Q: The target is bacteriohemerythrin from Clostridium acetobutylicum: MFVWKDEFELGIDKIDNEHRKLFEIANKGYELLKNEFYVDKYDKIMDIIVELKEYAEFHFSEEEDYLASIGYKKLFTHKLEHDSFIKKVESFNIKEIDYDQDKYIQEMLDFVVTWIKEHILEKDREYID

The starting nanobody, numbered sequentially along its chain, is: EVQLLESGGGEVQPGGSLRLSCAASGFSIGFYGMSWYRQAPGKQREWVSTILADDGTYYAESVKGRFTISRDNAKNTLYLQMSSLRAEDTAVYYCAKLGPNPLDGDESSVDYWGQGTLVTVKP

Co-folded model of the target and the binder:
Amino acid sequence: MFVWKDEFELGIDKIDNEHRKLFEIANKGYELLKNEFYVDKYDKIMDIIVELKEYAEFHFSEEEDYLASIGYKKLFTHKLEHDSFIKKVESFNIKEIDYDQDKYIQEMLDFVVTWIKEHILEKDREYID
Amino acid sequence: EVQLLESGGGEVQPGGSLRLSCAASGFSIGFYGMSWYRQAPGKQREWVSTILADDGTYYAESVKGRFTISRDNAKNTLYLQMSSLRAEDTAVYYCAKLGPNPLDGDESSVDYWGQGTLVTVKP
């Protein structure tokens, strides 16, 4: 479960709101995983991953446009990191897993949240300094 | 229970190739950093290669261009493709699962170790 902290604020309202939305979508996945009563929760979680991927693509496009507008020198490298994340998310496949699917989903959601947190704190913060 | 089981070691002539495998259980290999280390007789264990959770790959200078780290998430298996092997590559090779904040070449970043597989490059 992700909890928003002030350290994630970049000071660019549009970007900050999009970052909050990404974490909101990821938290839906955690809430579904905790709920023992959902039939088809794996399908619902994969639907959330699709929602996350689509919003991330939108957000990355917006962020890359902003970086271009300010002439950010490392824009190409930043875009490569965005593209790599999307490819990683596209590789997720619960149905091919031979072991505990709940553990796979927990680890998948943790990966996504950790990636977003570290990207904001280590890479996105560079362009506001 | 986390387990890491290496295989694929053996004897090889100089210039030869081997592929090491590390079968993982108890965690999903695709969401963590994974490394290969090696220990030659009488020497300290040294870092060989790392693949990070974001699939970025890194290599020790001594193996760069000759070794390739990869993984197969569906089989939960880490690989080290070794080519152009030299006598100095003779060692026990260890698979390692890294913690959440890995530092390249720093064993303090390792959460779990495999038991190792011996690679012998004949003189």
């Amino acid at each position: 479960m992700f909890v928003w902290k002030d350290e994630f604020e970049l000071g660019i309202d549009k970007i900050d709101n999009e970052h909050r939305k990404l974490f909101e979508i990821a938290n839906k996945g955690y809430e579904l995983l905790k709920n023992e009563f959902y039939v088809d929760k794996y399908d619902k979680i994969m639907d959330i991953i699709v929602e996350l991927k689509e919003y991330a693509e939108f957000h990355f496009s917006e962020e890359e446009d902003y970086l271009a507008s300010i002439g950010y020198k490392k824009l190409f490298t930043h875009k490569l990191e965005h593209d790599s994340f999307i490819k990683k998310v596209e590789s997720f496949n619960i149905k091919e897993i031979d072991y505990d699917q709940d553990k796979y989903i927990q680890e998948m959601l943790d990966f996504v949240v950790t990636w977003i947190k570290e990207h904001i704190l280590e890479k996105d913060r560079e362009y506001i300094d | 229970e986390v387990q890491l089981l290496e295989s694929g070691g053996g004897e090889v002539q100089p210039g030869g190739s081997l592929r090491l495998s590390c079968a993982a259980s108890g965690f999903s290999i695709g969401f963590y950093g994974m490394s290969w280390y090696r220990q030659a007789p009488g020497k300290q264990r040294e870092w060989v290669s790392t693949i990070l959770a974001d699939d970025g790959t890194y290599y020790a200078e001594s193996v760069k261009g000759r070794f390739t780290i990869s993984r197969d998430n569906a089989k939960n298996t880490l690989y080290l493709q070794m080519s152009s092997l030299r006598a100095e590559d003779t060692a026990v090779y260890y698979c390692a699962k890294l913690g959440p904040n890995p530092l390249d070449g720093d064993e303090s970043s390792v959460d779990y170790w495999g038991q190792g597989t011996l690679v012998t490059v004949k003189p």

A: All structures and binding outcomes here are computed predictions, not measurements.

Q: The first round puts methionine in place of Gly30 and valine in place of Ala53 in the binder. What happens?

A: Gly30 makes a backbone hydrogen bond to target Lys88, and Ala53 rests against target Phe111. The pair is predicted to be neutral, so the starting design remains the running best. Met30 reaches target Lys88, Ser91 and Phe92, but binder Asp55 loses its salt bridge to Lys88 and binder Ser28 loses hydrogen bonds, perhaps cancelling the benefit.

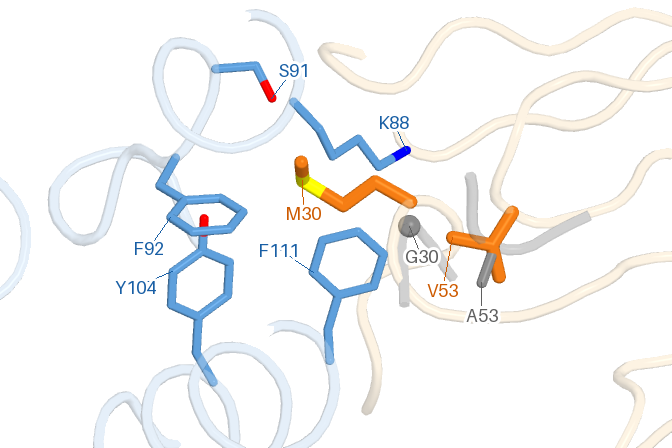
Methionine in place of Gly30 and valine in place of Ala53, with old side chains gray, new ones orange, and target residues including Lys88, Phe92 and Phe111 blue. The close-ups each come from a single predicted structure, whose polar contacts are dashed; some don't hold up in repeat predictions, and the text doesn't count them.

Q: What about tyrosine in place of Ser28 and leucine in place of Tyr32?

A: Both original residues hydrogen-bond to target Glu107, and Ser28 also to target Tyr99. Predicted affinity is about the same, and neither mutation is kept. The binder cannot be placed reliably, so contacts offer no explanation.

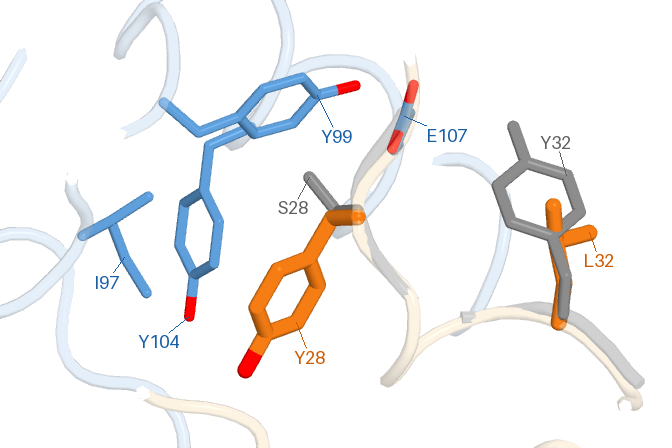
Tyrosine in place of Ser28 and leucine in place of Tyr32, with target Tyr99 and Glu107.

Q: And valine in place of Ala53, with serine in place of Gly99?

A: Ala53 touches target Phe111, while binder Gly99 has no stable contact. This is a predicted gain, and both mutations enter the running best. Val53 keeps Phe111 and adds packing and a backbone hydrogen bond with target Lys88. The binder's framework gains contacts with target Glu96, Asp98 and Tyr99, though the Asp55 salt bridge goes. Ser99 has no steady partner, so valine's extra bulk may be what helps, but neither mutation is tested alone.

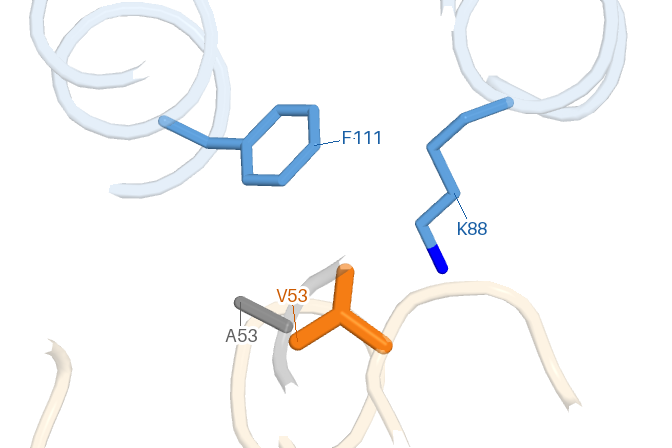
Valine in place of Ala53, with target Lys88 and Phe111.

Q: How do histidine in place of Phe31 and asparagine in place of Tyr32 fare?

A: Phe31, in CDR1, nestles among target Phe92, Tyr104, Glu107, Met108 and Phe111, and Tyr32 hydrogen-bonds to Glu107. The predicted loss is large, and no dependable binding arrangement emerges. Smaller, polar side chains probably suit this mostly hydrophobic patch poorly.

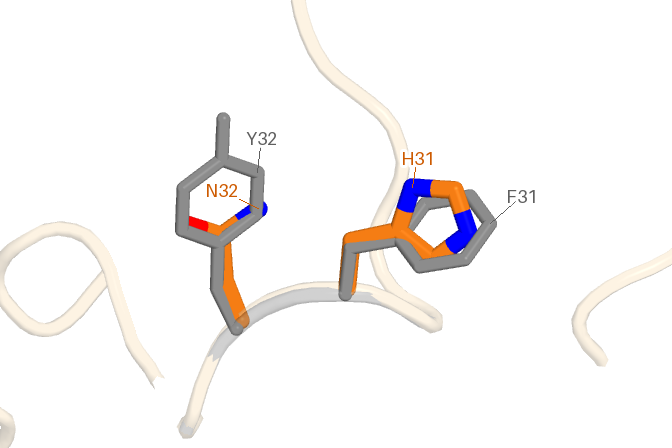
Histidine in place of Phe31 and asparagine in place of Tyr32, with the old binder overlaid on the new pose.

Q: What of valine in place of Leu103 and asparagine in place of Ser109?

A: Neither of these binder CDR3 residues touches the target consistently. The round is predicted to be neutral, and the running best stands. The replacements also lack steady contacts, and a new salt bridge from binder Lys75 to target Asp98 brings no evident benefit.

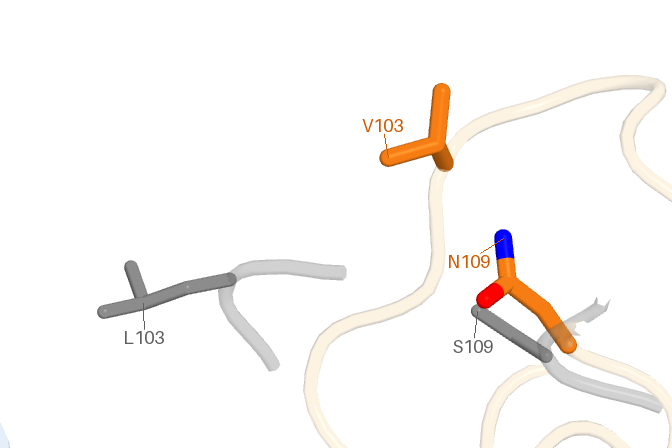
Valine in place of Leu103 and asparagine in place of Ser109, with the old binder overlaid on the new pose.

Q: Next, phenylalanine in place of Ser28 and methionine in place of Gly30?

A: Ser28 hydrogen-bonds to target Tyr99 and Glu107 and touches Tyr104; Gly30 offers only its backbone bond to target Lys88. Predicted affinity is higher, and both mutations are carried forward. Phe28 lies against target Ile97, Tyr99, Lys103 and Tyr104, and Met30 against target Phe92 and Tyr104. Both positions keep their backbone bonds, and the added hydrophobic packing plausibly outweighs the hydrogen bonds lost.

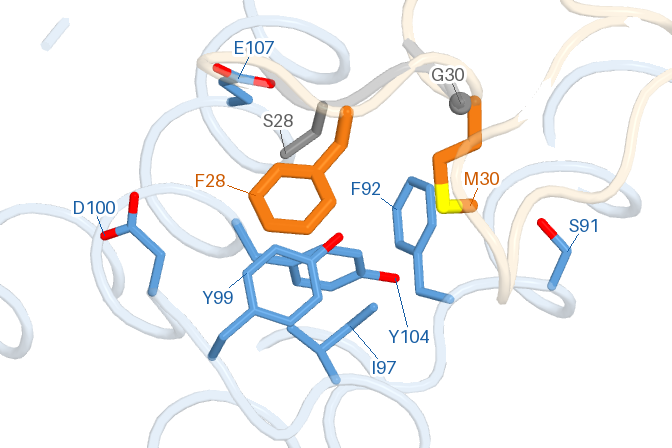
Phenylalanine in place of Ser28 and methionine in place of Gly30, with target Phe92, Ile97, Tyr99 and Tyr104.

Q: What follows from leucine in place of Phe31 and asparagine in place of Asp54?

A: Phe31 occupies its hydrophobic patch, while Asp54 only grazes target Ser84. The pair is predicted to be strongly deleterious, leaving the binder's position uncertain. Leucine is hydrophobic too, so the patch may need the size and flat shape of a phenyl ring.

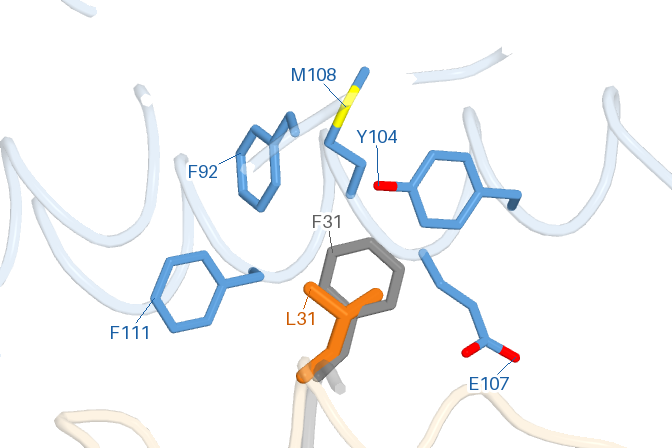
Leucine in place of Phe31, with target Phe92, Tyr104, Met108 and Phe111.

Q: And serine in place of Phe28, with valine in place of Pro100?

A: Phe28 contacts target Ile97, Tyr99, Lys103 and Tyr104; binder Pro100 has no regular partner. Predicted affinity is much lower. Ser28 hydrogen-bonds to Tyr99 but gives up packing against Ile97 and Lys103, and Val100 hardly reaches target Thr114. Losing the ring is the likely cause.

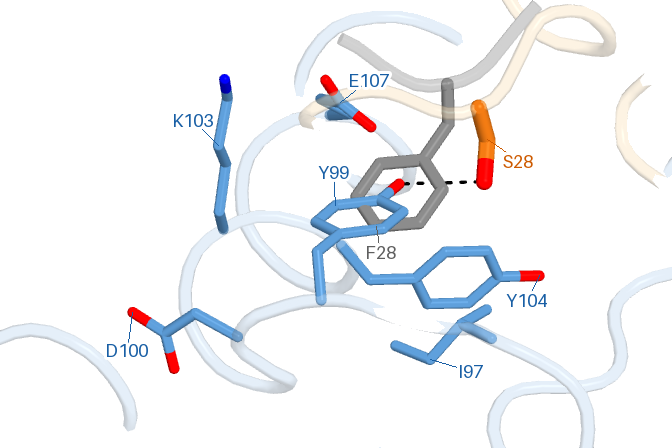
Serine in place of Phe28, with target Ile97, Tyr99, Lys103 and Tyr104.

Q: What if serine in place of Phe28 comes with valine in place of Leu103?

A: Phe28 starts with the same contacts, and binder Leu103 with none that persist. Again there is a large predicted loss. Ser28 bonds to target Tyr99 and touches Tyr104, while Val103 remains unengaged. Since that valine belongs to an earlier neutral pair, suspicion falls on serine.

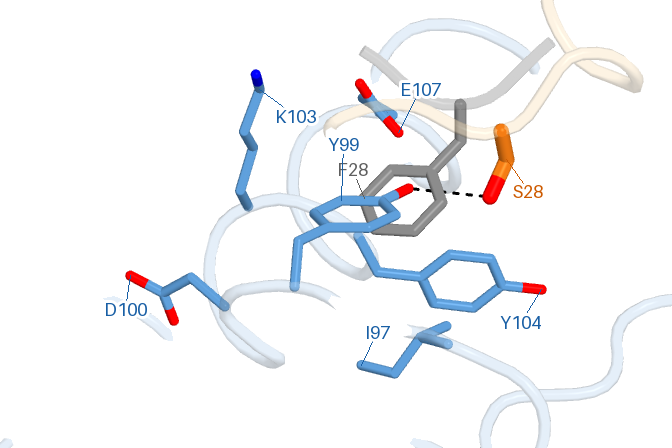
Serine in place of Phe28, with target Ile97, Tyr99, Tyr104 and Glu107.

Q: And serine in place of Phe28 alongside glutamine in place of Met30?

A: Both outgoing residues lean on target Tyr104, with Phe28 extending to Ile97 and Met30 to Phe92. Predicted affinity falls sharply. Ser28 hydrogen-bonds to target Tyr99 and Glu107, and Gln30 to target Ser91 and Tyr104. Polar bonds apparently cannot replace the nonpolar packing, perhaps because they must displace water to form.

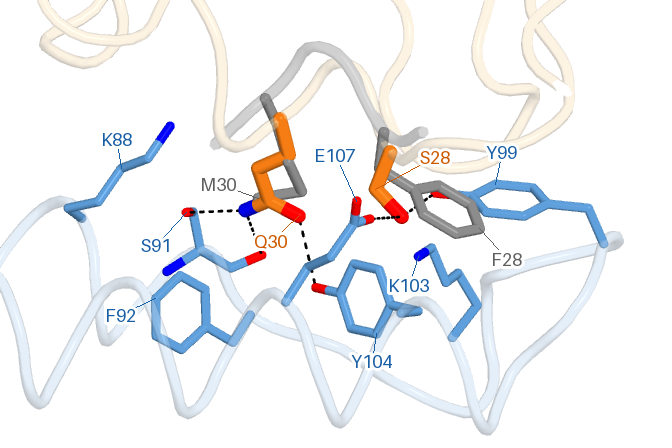
Serine in place of Phe28 and glutamine in place of Met30, with target Ser91, Tyr99, Tyr104 and Glu107.

Q: How about isoleucine in place of Phe28 and histidine in place of Asp54?

A: Phe28 spans target Ile97, Tyr99, Lys103 and Tyr104, and Asp54 brushes target Ser84. This is a predicted loss, though milder than in the serine rounds. Ile28 retains most of the packing but misses Ile97, and His54 stays peripheral. An aliphatic side chain seems only a partial substitute for the ring.

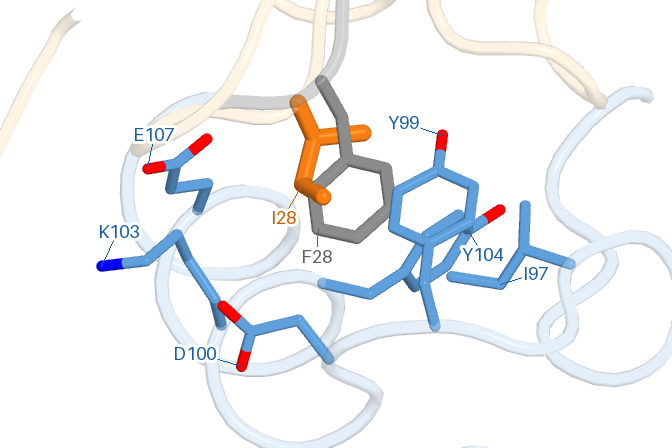
Isoleucine in place of Phe28, with target Ile97, Tyr99, Lys103 and Tyr104.

Q: What do tryptophan in place of Phe27 and asparagine in place of Phe31 do?

A: Phe27 skims target Lys103 and Glu107, whereas Phe31 sits in the hydrophobic patch. Together the mutations are predicted to be highly deleterious. No trustworthy pose results; removing Phe31 is the likelier cause, although tryptophan's bulk could contribute.

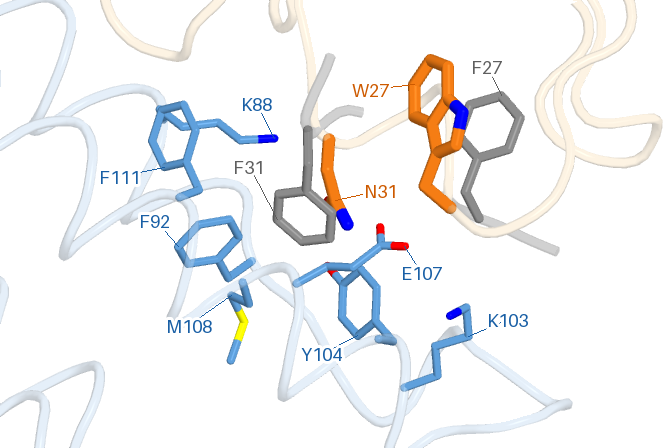
Tryptophan in place of Phe27 and asparagine in place of Phe31, with target Phe92, Lys103, Glu107 and Phe111.

Q: And tryptophan in place of Phe28, with tyrosine in place of Met30?

A: Phe28 and Met30 share target Tyr104 and cover neighbouring surface, including Tyr99 and Phe92. Predicted affinity is far lower, and the binding geometry is unresolved. The larger rings may crowd this site, but no contacts are available to confirm that.

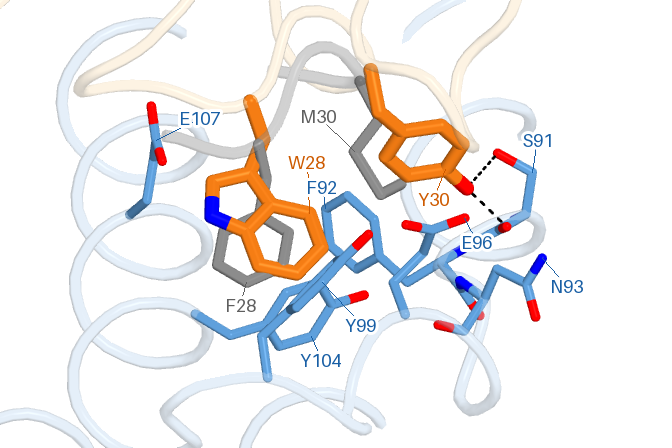
Tryptophan in place of Phe28 and tyrosine in place of Met30, with target Phe92, Tyr99 and Tyr104.

Q: What about histidine in place of Phe28 and valine in place of Tyr32?

A: Phe28 covers the site around target Ile97 and Tyr99, and Tyr32 rests on target Glu107. A large predicted loss follows. His28 hydrogen-bonds to Glu107 and the Tyr99 backbone but no longer reaches Ile97, while Val32 has no stable contact. Both the more polar ring and the missing tyrosine could matter.

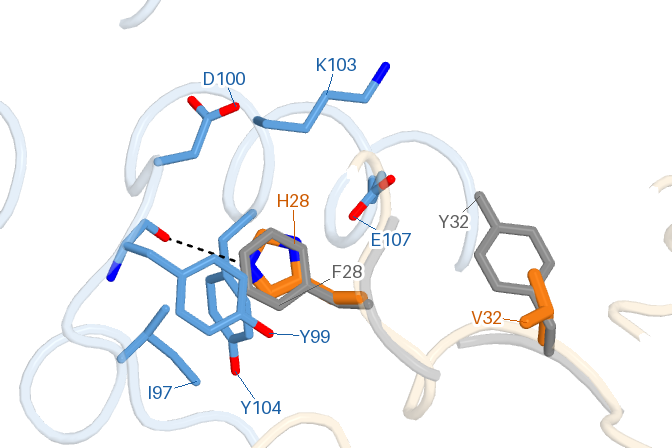
Histidine in place of Phe28 and valine in place of Tyr32, with target Ile97, Tyr99 and Glu107.

Q: How does methionine in place of Phe31 fare with tyrosine in place of Asn101?

A: Phe31 touches target Phe92, Tyr104, Glu107, Met108 and Phe111; Asn101 scarcely meets target Glu118. The round is predicted to be strongly deleterious. Met31 keeps those contacts except Phe111, and Tyr101 packs against target Thr114 and Glu118 and hydrogen-bonds to Thr114. These additions seemingly cannot compensate for replacing a rigid ring with a flexible chain.

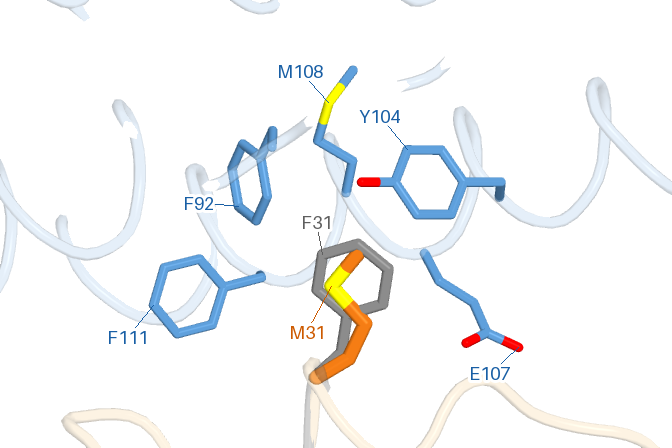
Methionine in place of Phe31, with target Phe92, Tyr104, Met108 and Phe111.

Q: And methionine in place of Phe28, with valine in place of Phe31?

A: The two rings cover adjoining patches around target Tyr104. Without them, predicted affinity drops steeply and the binder has no reliable placement. Valine is probably too short to fill in for Phe31, though the two effects cannot be separated.

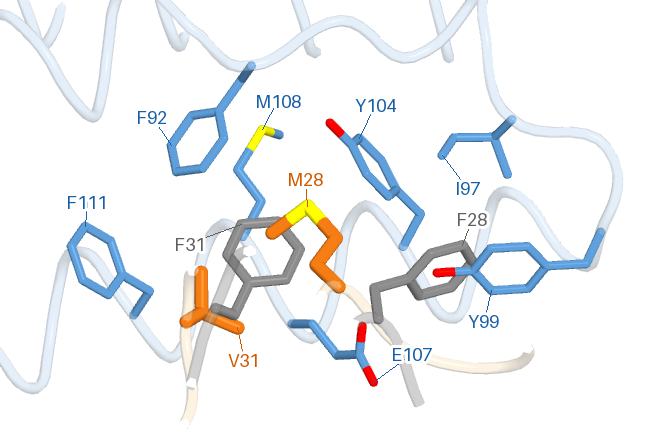
Methionine in place of Phe28 and valine in place of Phe31, with target Phe92, Ile97, Tyr104 and Phe111.

Q: What comes of asparagine in place of Tyr58 and phenylalanine in place of Asn101?

A: Binder Tyr58, in CDR2, has no lasting contact, and Asn101, in CDR3, just brushes target Glu118. The pair is predicted to be beneficial and joins the running best. Phe101 settles against target Thr114 and Glu118, while Asn58 stays unengaged. The ring probably extends the interface along this helix, although its effect is not isolated.

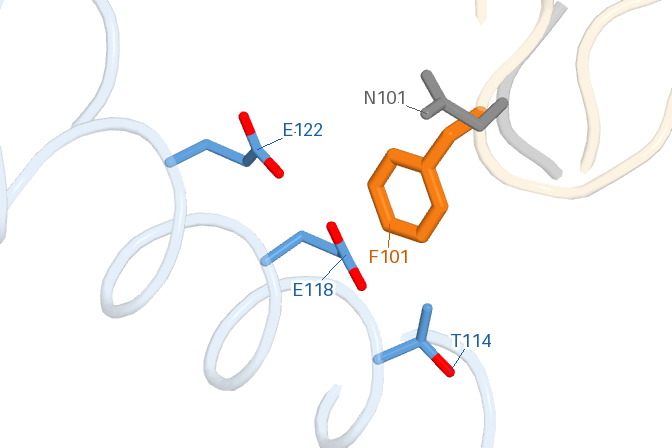
Phenylalanine in place of Asn101, with target Thr114, Glu118 and Glu122.

Q: And glycine in place of Met30, with tyrosine in place of Phe101?

A: Met30 contacts target Phe92 and Tyr104, and Phe101 target Thr114 and Glu118. Predicted affinity is lower, so neither mutation is kept. Gly30 retains only the backbone bond to target Lys88, while Tyr101 preserves the ring's packing and hydrogen-bonds to Thr114. Binder Leu103 gains packing, but binder Asp104 approaches the similarly charged target Glu122. That repulsion or the missing methionine could explain the result.

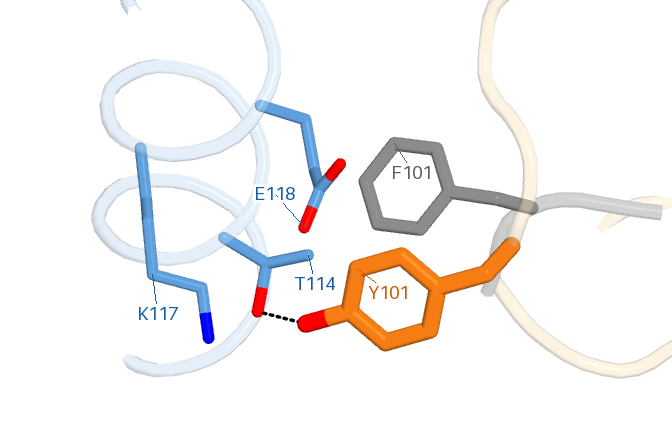
Tyrosine in place of Phe101, with target Thr114, Lys117 and Glu118.

Q: Which design is best overall?

A: It comes from round seventeen: EVQLLESGGGEVQPGGSLRLSCAASGFFIMFYGMSWYRQAPGKQREWVSTILVDDGTNYAESVKGRFTISRDNAKNTLYLQMSSLRAEDTAVYYCAKLSPFPLDGDESSVDYWGQGTLVTVKP

It carries Phe28, Met30, Val53, Asn58, Ser99 and Phe101. The predicted gain over the start is large, with moderate confidence in the modelled interface.

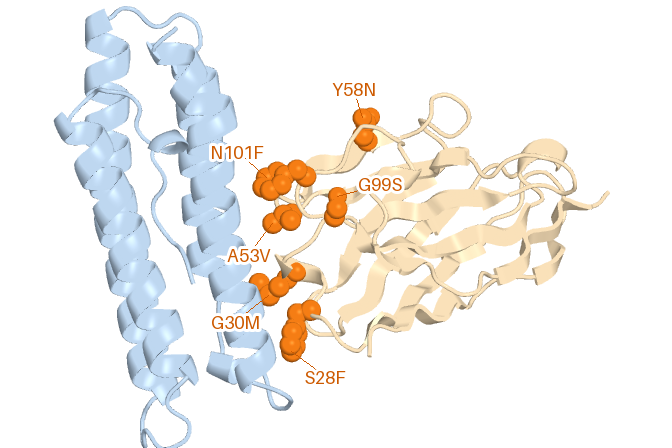
The final complex, with the target pale blue, the binder pale orange, and side chains that differ from the start as orange spheres.

Q: What does this target want from a binder?

A: The predictions favor well-fitted hydrophobic side chains, chiefly in CDR1. Binder Phe31 sits among target Phe92, Tyr104, Met108 and Phe111, and binder Phe28 covers target Ile97, Tyr99, Lys103 and Tyr104. Methionine at binder position 30 adds packing beside them, and Tyr32 rests on target Glu107. Valine at 53 meets target Lys88 and Phe111, while phenylalanine at 101 reaches target Thr114 and Glu118. Backbone hydrogen bonds to Lys88 and Glu107 accompany this packing.

The predictions disfavor replacing either Phe28 or Phe31, enlarging positions 28 and 30 together, and trading packing for side-chain hydrogen bonds. Because the mutations come in pairs, individual preferences remain inferences, and binder Asn58 and Ser99 may simply be passengers.